Engineer: The target is a putative pre-16S rRNA nuclease from Bacillota: MRILGVDYGDARTGLSVSDPSGFLAGSPSVIHEWNYERLVDRLVAFVAENRIEEIVLGWPKNMDGTAGPRAEKCEALARTLEERTGRPVTLWDERRTTVAAHDILHQSGKKSKKHRESVDAVAASLILQGYLDFRRRQQQAGGRREE

The starting minibinder is: HSEEEKEVIRRYLVWLFQKMVEDLGMSRERAMKIIKDQMKSYGVDSEDFYERFLKRLDEVMSQ

Backbone model:
């Protein structure tokens, strides 16, 4: 099962594709596109070309759990992608990312959120891996048998 | 890639290695093979990158 992780950005959108069994994030890439409609078209094409079965999209909610402008854009993107691809889209709350993952993205202790292409791809991979870990734990918990 | 970009990727790969071995029960040998494949995917498969990765990995996984 190939799952696509997406870190949506205004100018650069990071992508990561899981292995076919849906176990590990990999295959990092970045789309350079500032036009929203062209970005959607490219994502829809990517999903078809790479036989993606599910999409996970980063969901940058405010600290208090409310949705700000960036989170609202991601919510709209999720609906559009679901309609255009026919694939389930999961919004992944970035606050569920571990402290270690946040430290990885905070390279030099500076306030920069995204400033390099490699950072965007790593961010997408962290989103995807967090979701894959969650899925695995859910499957294990649901499949557990008492002795 | 700049040194800053390499460091971000290296820290991510150390974290992923630790997850594969400690959380997923993968052998270190198999986890390292996957890490090397990911280094290629990120365009950071130089000997220098790999040796610095190993140094950081030792720091993270030692008690």
């Amino acid at each position: 099962m190939r799952i696509l992780g997406v870190d949506y950005g205004d100018a650069r959108t990071g992508l990561s594709v899981s292995d076919p069994s849906g176990f590990l994030a990999g295959s990092p890439s970045v789309i350079h596109e500032w036009n929203y409609e062209r970005l959607v078209d490219r994502l829809v094409a990517f999903v078809a070309e790479n036989r993606i079965e599910e999409i996970v999209l980063g969901w940058p909610k405010n600290m208090d759990g409310t949705a700000g402008p960036r989170a609202e854009k991601c919510e709209a993107l999720a609906r559009t992608l679901e309609e255009r691809t026919g694939r389930p889209v999961t919004l992944w709350d970035e606050r569920r990312t571990t402290v270690a993952a946040h430290d990885i993205l905070h390279q030099s202790g500076k306030k920069s959120k995204k400033h390099r292409e490699s950072v965007d791809a790593v961010a997408a991979s962290l989103i995807l891996q967090g979701y894959l870990d969650f899925r695995r734990r859910q499957q294990q918990a649901g499949g557990r048998r008492e002795e | 890639h700049s040194e800053e970009e390499k460091e971000v990727i290296r820290r991510y790969l150390v974290w992923l290695f630790q997850k594969m071995v400690e959380d997923l029960g993968m052998s270190r040998e198999r986890a390292m093979k996957i890490i090397k494949d990911q280094m290629k995917s990120y365009g950071v498969d130089s000997e220098d990158f790999y040796e610095r990765f190993l140094k950081r990995l030792d720091e993270v996984m030692s008690q």

Analyst: All structures and binding outcomes here are computed predictions, not measurements.

Engineer: Binder His1 hydrogen-bonds to target Ser118. Before I put His1 to Gln on the order sheet, does it hurt predicted binding?

Analyst: No, it helps, and this becomes the working design. Gln1 keeps the same hydrogen bond, so the contacts don't explain the gain.

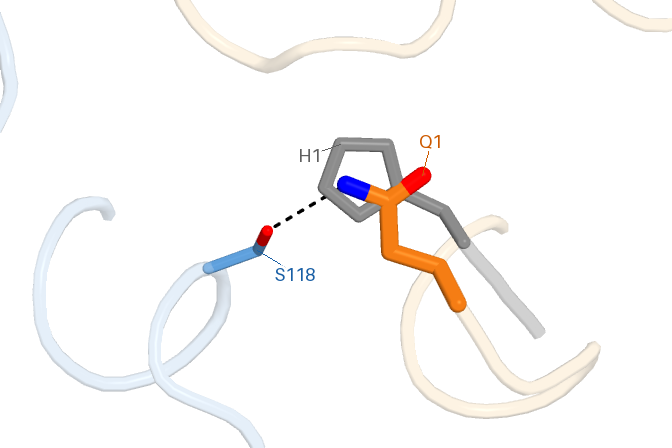
His1 to Gln near target Ser118, with the old side chain gray, the new one orange and target residues blue. These views use one predicted model apiece and draw its polar contacts as dashes; the text follows the consensus of the predictions, so the two can differ.

Engineer: In helix 1, Val8 rests against target Val119 and Val122, while Gln18 has no steady partner. What do Val8 to Ala and Gln18 to Lys do to predicted affinity?

Analyst: They lower it sharply and are dropped. No reliable binding arrangement emerges. Alanine may be too small to cover the target's valines, though Lys18 could contribute.

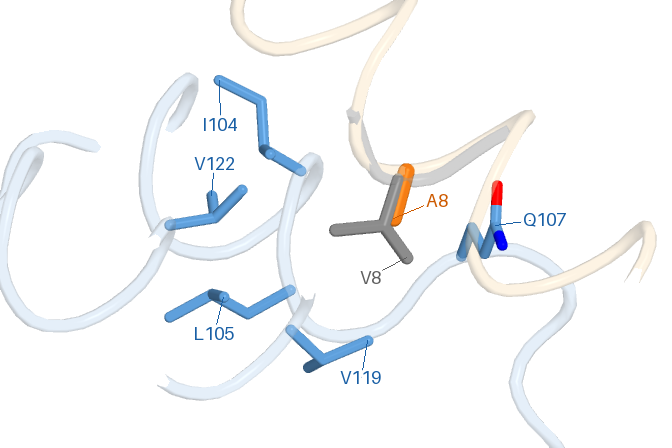
Val8 to Ala, overlaid on the earlier pose, near target Val119 and Val122.

Engineer: Binder Lys19 touches target Gln129 and forms a salt bridge with Asp133. Our loop residue Met26 grazes target Leu24. Does modelled binding rise after Lys19 to Phe and Met26 to Leu?

Analyst: No, it falls steeply, so neither stays. The binder's placement becomes uncertain. Losing the salt bridge is a plausible cause, but neither mutation is isolated.

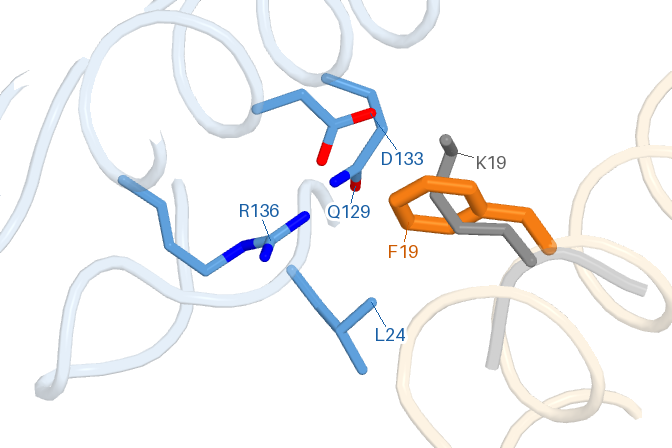
Lys19 to Phe near target Gln129 and Asp133.

Engineer: Before I order Met26 to Lys alone, at that marginal contact with target Leu24, is it expected to hurt binding?

Analyst: No, it helps greatly and joins the working design. Lys26 has no steady target contact, but binder Trp15 gains target Ala101 and binder Leu16 gains target Leu24, while the binder's own Leu24 loses target Phe23. The benefit may be indirect, through a shift in how helix 1 sits.

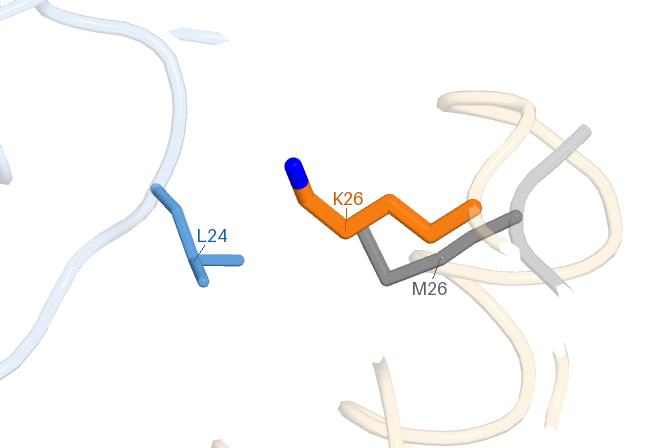
Met26 to Lys near target Leu24.

Engineer: In helix 1, Arg11 hydrogen-bonds to target Gln107, and Leu16 lies against target Leu24. Tell me what Arg11 to Tyr with Leu16 to Glu does to affinity.

Analyst: Predicted affinity plunges, and both are discarded. There is no dependable pose to inspect. A charge beside the target's leucine is probably costly, and replacing the arginine may be too.

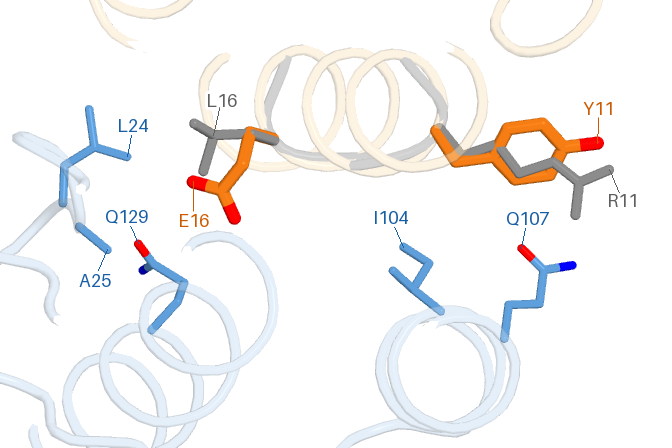
Arg11 to Tyr and Leu16 to Glu, overlaid on the earlier pose, near target Gln107 and Leu24.

Engineer: Binder Glu4 forms a salt bridge with target Lys111, and Arg11 still bonds to target Gln107. Does predicted binding rise after Glu4 to Gln with Arg11 to Tyr?

Analyst: No, it falls, and the working design stands. Gln4 hydrogen-bonds to target Lys113, while Tyr11 touches target Gln107 without a hydrogen bond. Either lost polar interaction could be responsible.

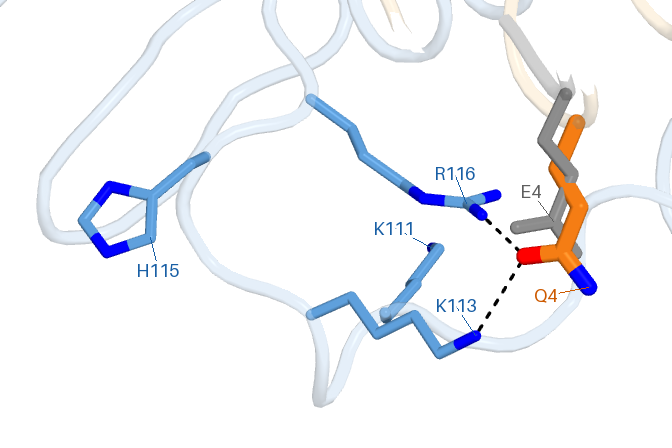
Glu4 to Gln near target Lys111 and Lys113.

Engineer: Binder Val8 touches target Val119, and Ser41 in helix 2 meets target Pro28. Before I order Val8 to Ile with Ser41 to Asp, does the pair hurt?

Analyst: No, predicted binding improves, and both carry forward. Ile8 reaches target Gln107 and Ser108 as well as Val119, while Asp41 stays against target Pro28. The extra bulk or the new charge might help, but this step cannot separate them.

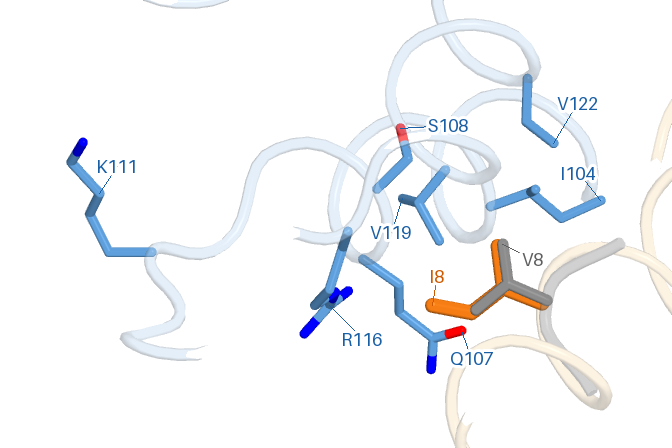
Val8 to Ile near target Gln107, Ser108 and Val119.

Engineer: Binder Gln1 hydrogen-bonds to target Ser118. What does Gln1 to Ser do to computed affinity?

Analyst: It leaves it about unchanged, so Gln1 stays. Ser1 has no lasting contact, which suggests this terminal hydrogen bond matters little.

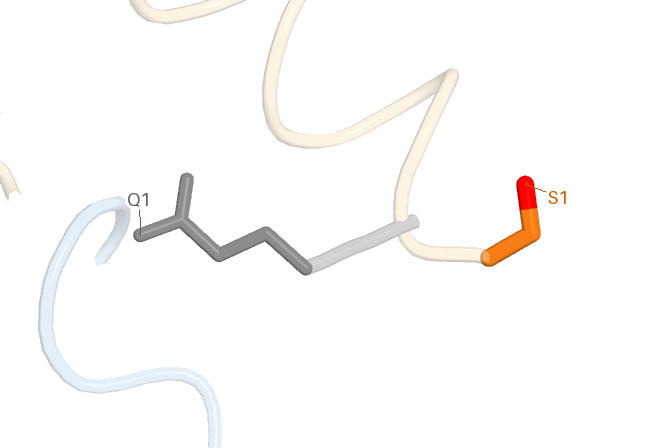
Gln1 to Ser, with the old binder overlaid on the new pose and no target residue close enough to draw.

Engineer: Binder Ile8 contacts target Gln107, Ser108 and Val119. Determine whether binding rises after Ile8 to Val.

Analyst: No, it is predicted to stay flat, and Ile8 remains. Val8 touches target Gln107, Val119 and Val122, while binder Glu5 loses target Val119. Either branched side chain seems adequate, which points to Asp41 as the likelier source of the earlier gain.

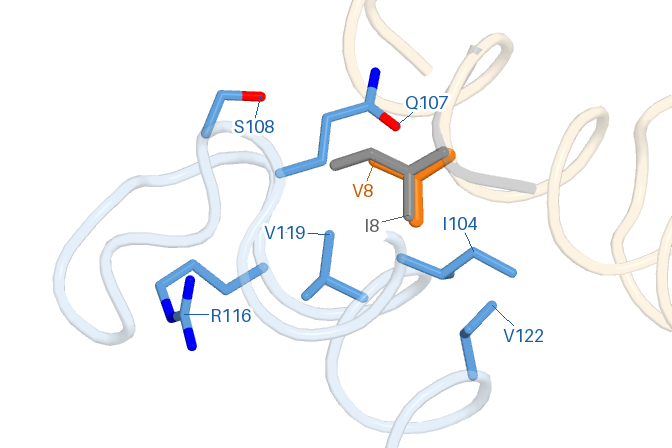
Ile8 to Val near target Gln107, Val119 and Val122.

Engineer: Tyr12 in helix 1 lies across target Val122, Ser125 and Leu126. Before Tyr12 to Phe goes on the order sheet, does it hurt modelled binding?

Analyst: No, it's essentially neutral, and we keep Tyr12. Phenylalanine covers the same residues, so the ring probably matters more than the hydroxyl.

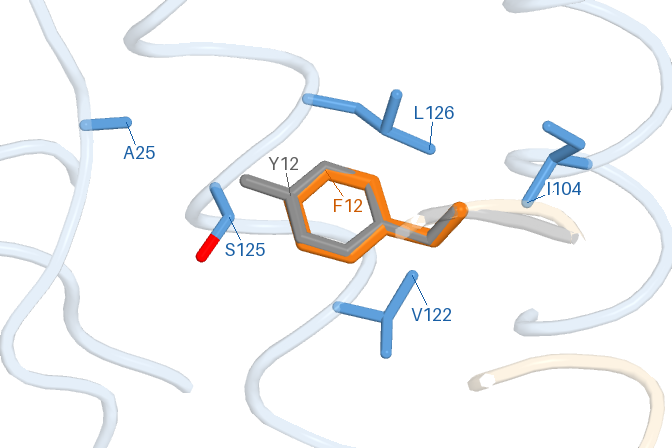
Tyr12 to Phe near target Val122, Ser125 and Leu126.

Engineer: Binder Leu16 and Met20 both press on target Leu24, and Leu16 also meets target Gln129. What do Leu16 to Glu and Met20 to Gln do to predicted affinity?

Analyst: They lower it greatly and are set aside. No convincing complex emerges, as in the other step containing Glu16. The target's leucine likely needs nonpolar neighbors, though neither mutation appears alone.

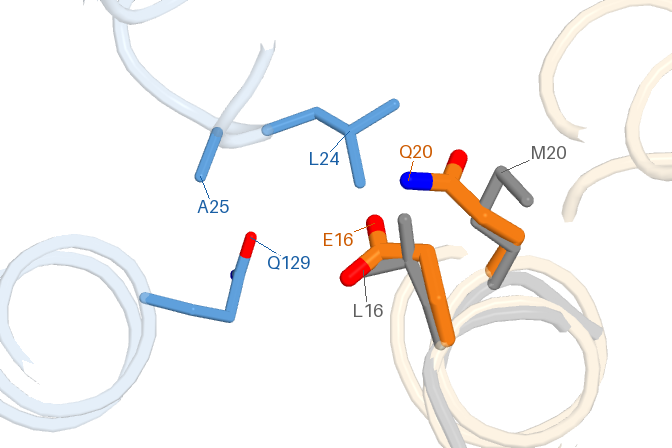
Leu16 to Glu and Met20 to Gln, overlaid on the earlier pose, near target Leu24 and Gln129.

Engineer: Binder Glu4 now lacks a steady partner, and Asp41 sits against target Pro28. Does expected binding rise after Glu4 to Asp with Asp41 to Tyr?

Analyst: No, it falls a long way, so neither is kept. Asp4 also lacks a partner. Tyr41 touches target Pro28 and hydrogen-bonds to its backbone, but binder Gln38 loses its bond to the backbone of target Ala25. The bulky ring may displace helix 2, though Asp4 could share the blame.

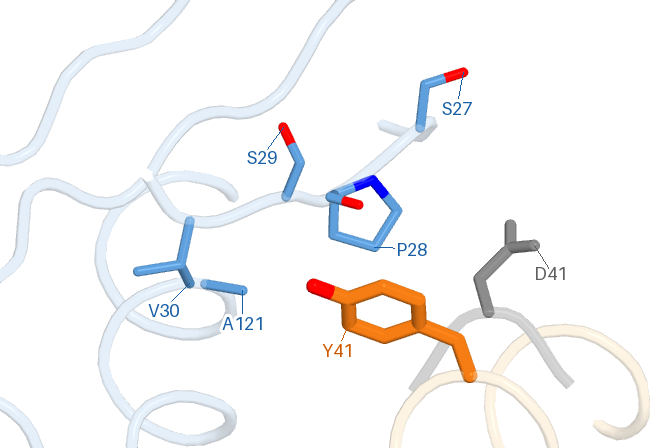
Asp41 to Tyr near target Ser27, Pro28 and Ser29.

Engineer: The binder's Leu24, in helix 1, touches target Arg136. Before I order Leu24 to Phe, does it hurt?

Analyst: Yes, predicted binding suffers, so leucine stays. Phe24 keeps target Arg136 and adds target Leu24, and binder Glu5 gains target His115. These added contacts don't explain the decline.

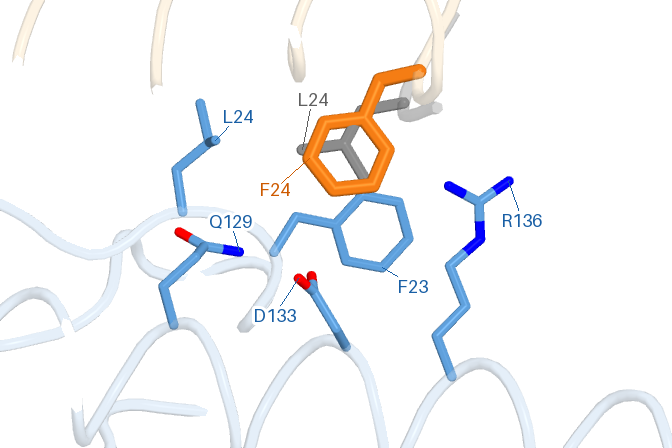
Binder Leu24 to Phe near target Leu24 and Arg136.

Engineer: Ile9 in helix 1 leans on target Ser118. Tell me what Ile9 to Asn does to modelled affinity.

Analyst: It lowers it sharply, and Ile9 is retained. Asn9 only brushes target Ser118 and Val122. Binder Glu5 loses target Val119 and binder Ile8 loses target Gln107, suggesting that isoleucine's nonpolar bulk seats this end of the helix.

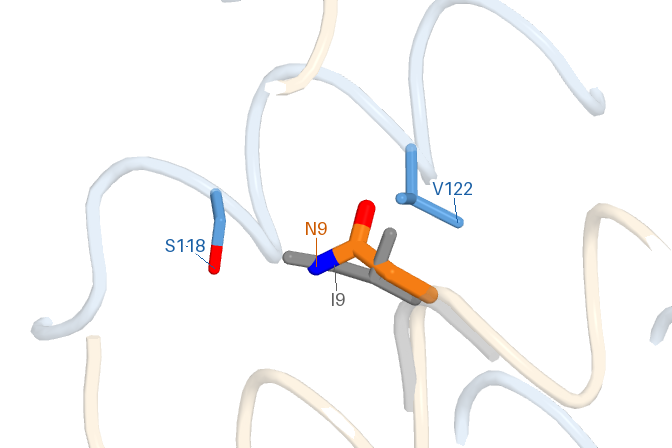
Ile9 to Asn near target Ser118 and Val122.

Engineer: Binder Ile8 meets target Gln107, Ser108 and Val119, while Arg10 has no stable target contact. Does predicted binding rise after Ile8 to Val with Arg10 to Lys?

Analyst: No, it stays about level, and the working design holds. Val8 again touches target Gln107, Val119 and Val122, and Lys10 finds no steady partner. Both mutations preserve side-chain character, which probably explains the tolerance.

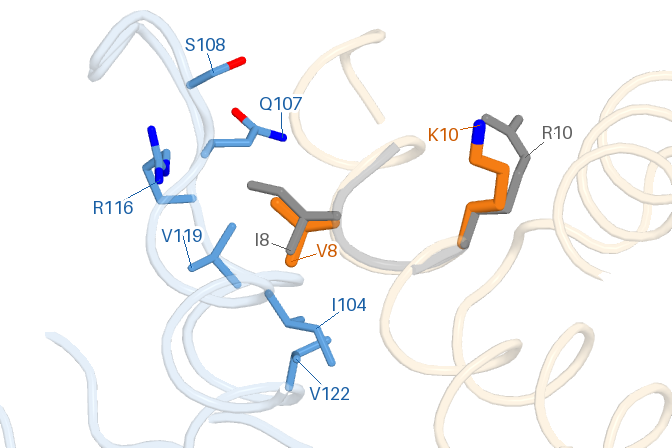
Ile8 to Val and Arg10 to Lys, with target Gln107, Val119 and Val122.

Engineer: Binder Tyr12 covers target Val122, Ser125 and Leu126, and binder Gln38 bonds to the backbone of target Ala25. Before I order Tyr12 to Ser with Gln38 to Tyr, do they hurt?

Analyst: Yes, predicted binding suffers badly, and both are rejected. The binder finds no well-defined position. Removing the ring at 12, disrupting the backbone bond, or both could account for it.

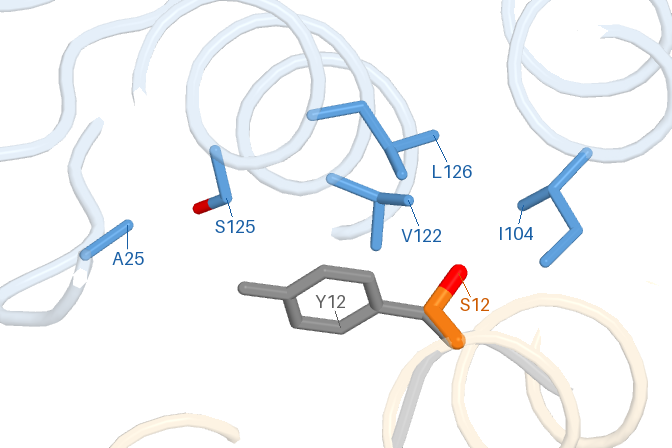
Tyr12 to Ser, overlaid on the earlier pose, near target Val122, Ser125 and Leu126.

Engineer: Which design comes out best?

Analyst: The one carrying His1 to Gln, Val8 to Ile, Met26 to Lys and Ser41 to Asp. It has a confidently modelled interface and is predicted to bind far better than the start: QSEEEKEIIRRYLVWLFQKMVEDLGKSRERAMKIIKDQMKDYGVDSEDFYERFLKRLDEVMSQ

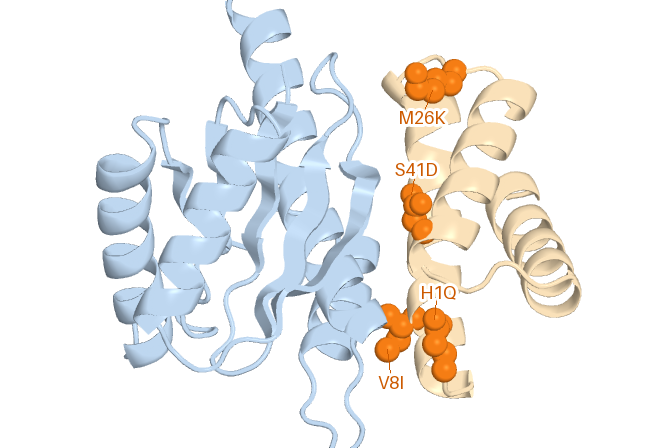
The final complex, with the target pale blue, the binder pale orange and side chains that differ from the start as orange spheres.

Engineer: What does this target want from a binder?

Analyst: The predictions favor a nonpolar face on helix 1 against the target helix spanning Ser118 to Gln129, with Ile or Val at binder position 8, Ile at 9 and Tyr or Phe at 12. Binder Trp15 and Tyr42 also make broad contact, though neither is varied.

With less certainty, paired mutations support nonpolar residues at 16 and 20 against target Leu24, Lys19 opposite target Asp133, Arg11 beside target Gln107, and Gln38 bonding to the backbone of target Ala25. Lys26 is favored in the binder's loop, Gln over His at 1, and probably Asp41 beside target Pro28.

The predictions argue against Asn at binder position 9 and Phe at 24. From paired mutations, they also caution against small residues at 8 or 12, polar ones at 16 or 20, and aromatic rings at 11, 19, 38 or 41.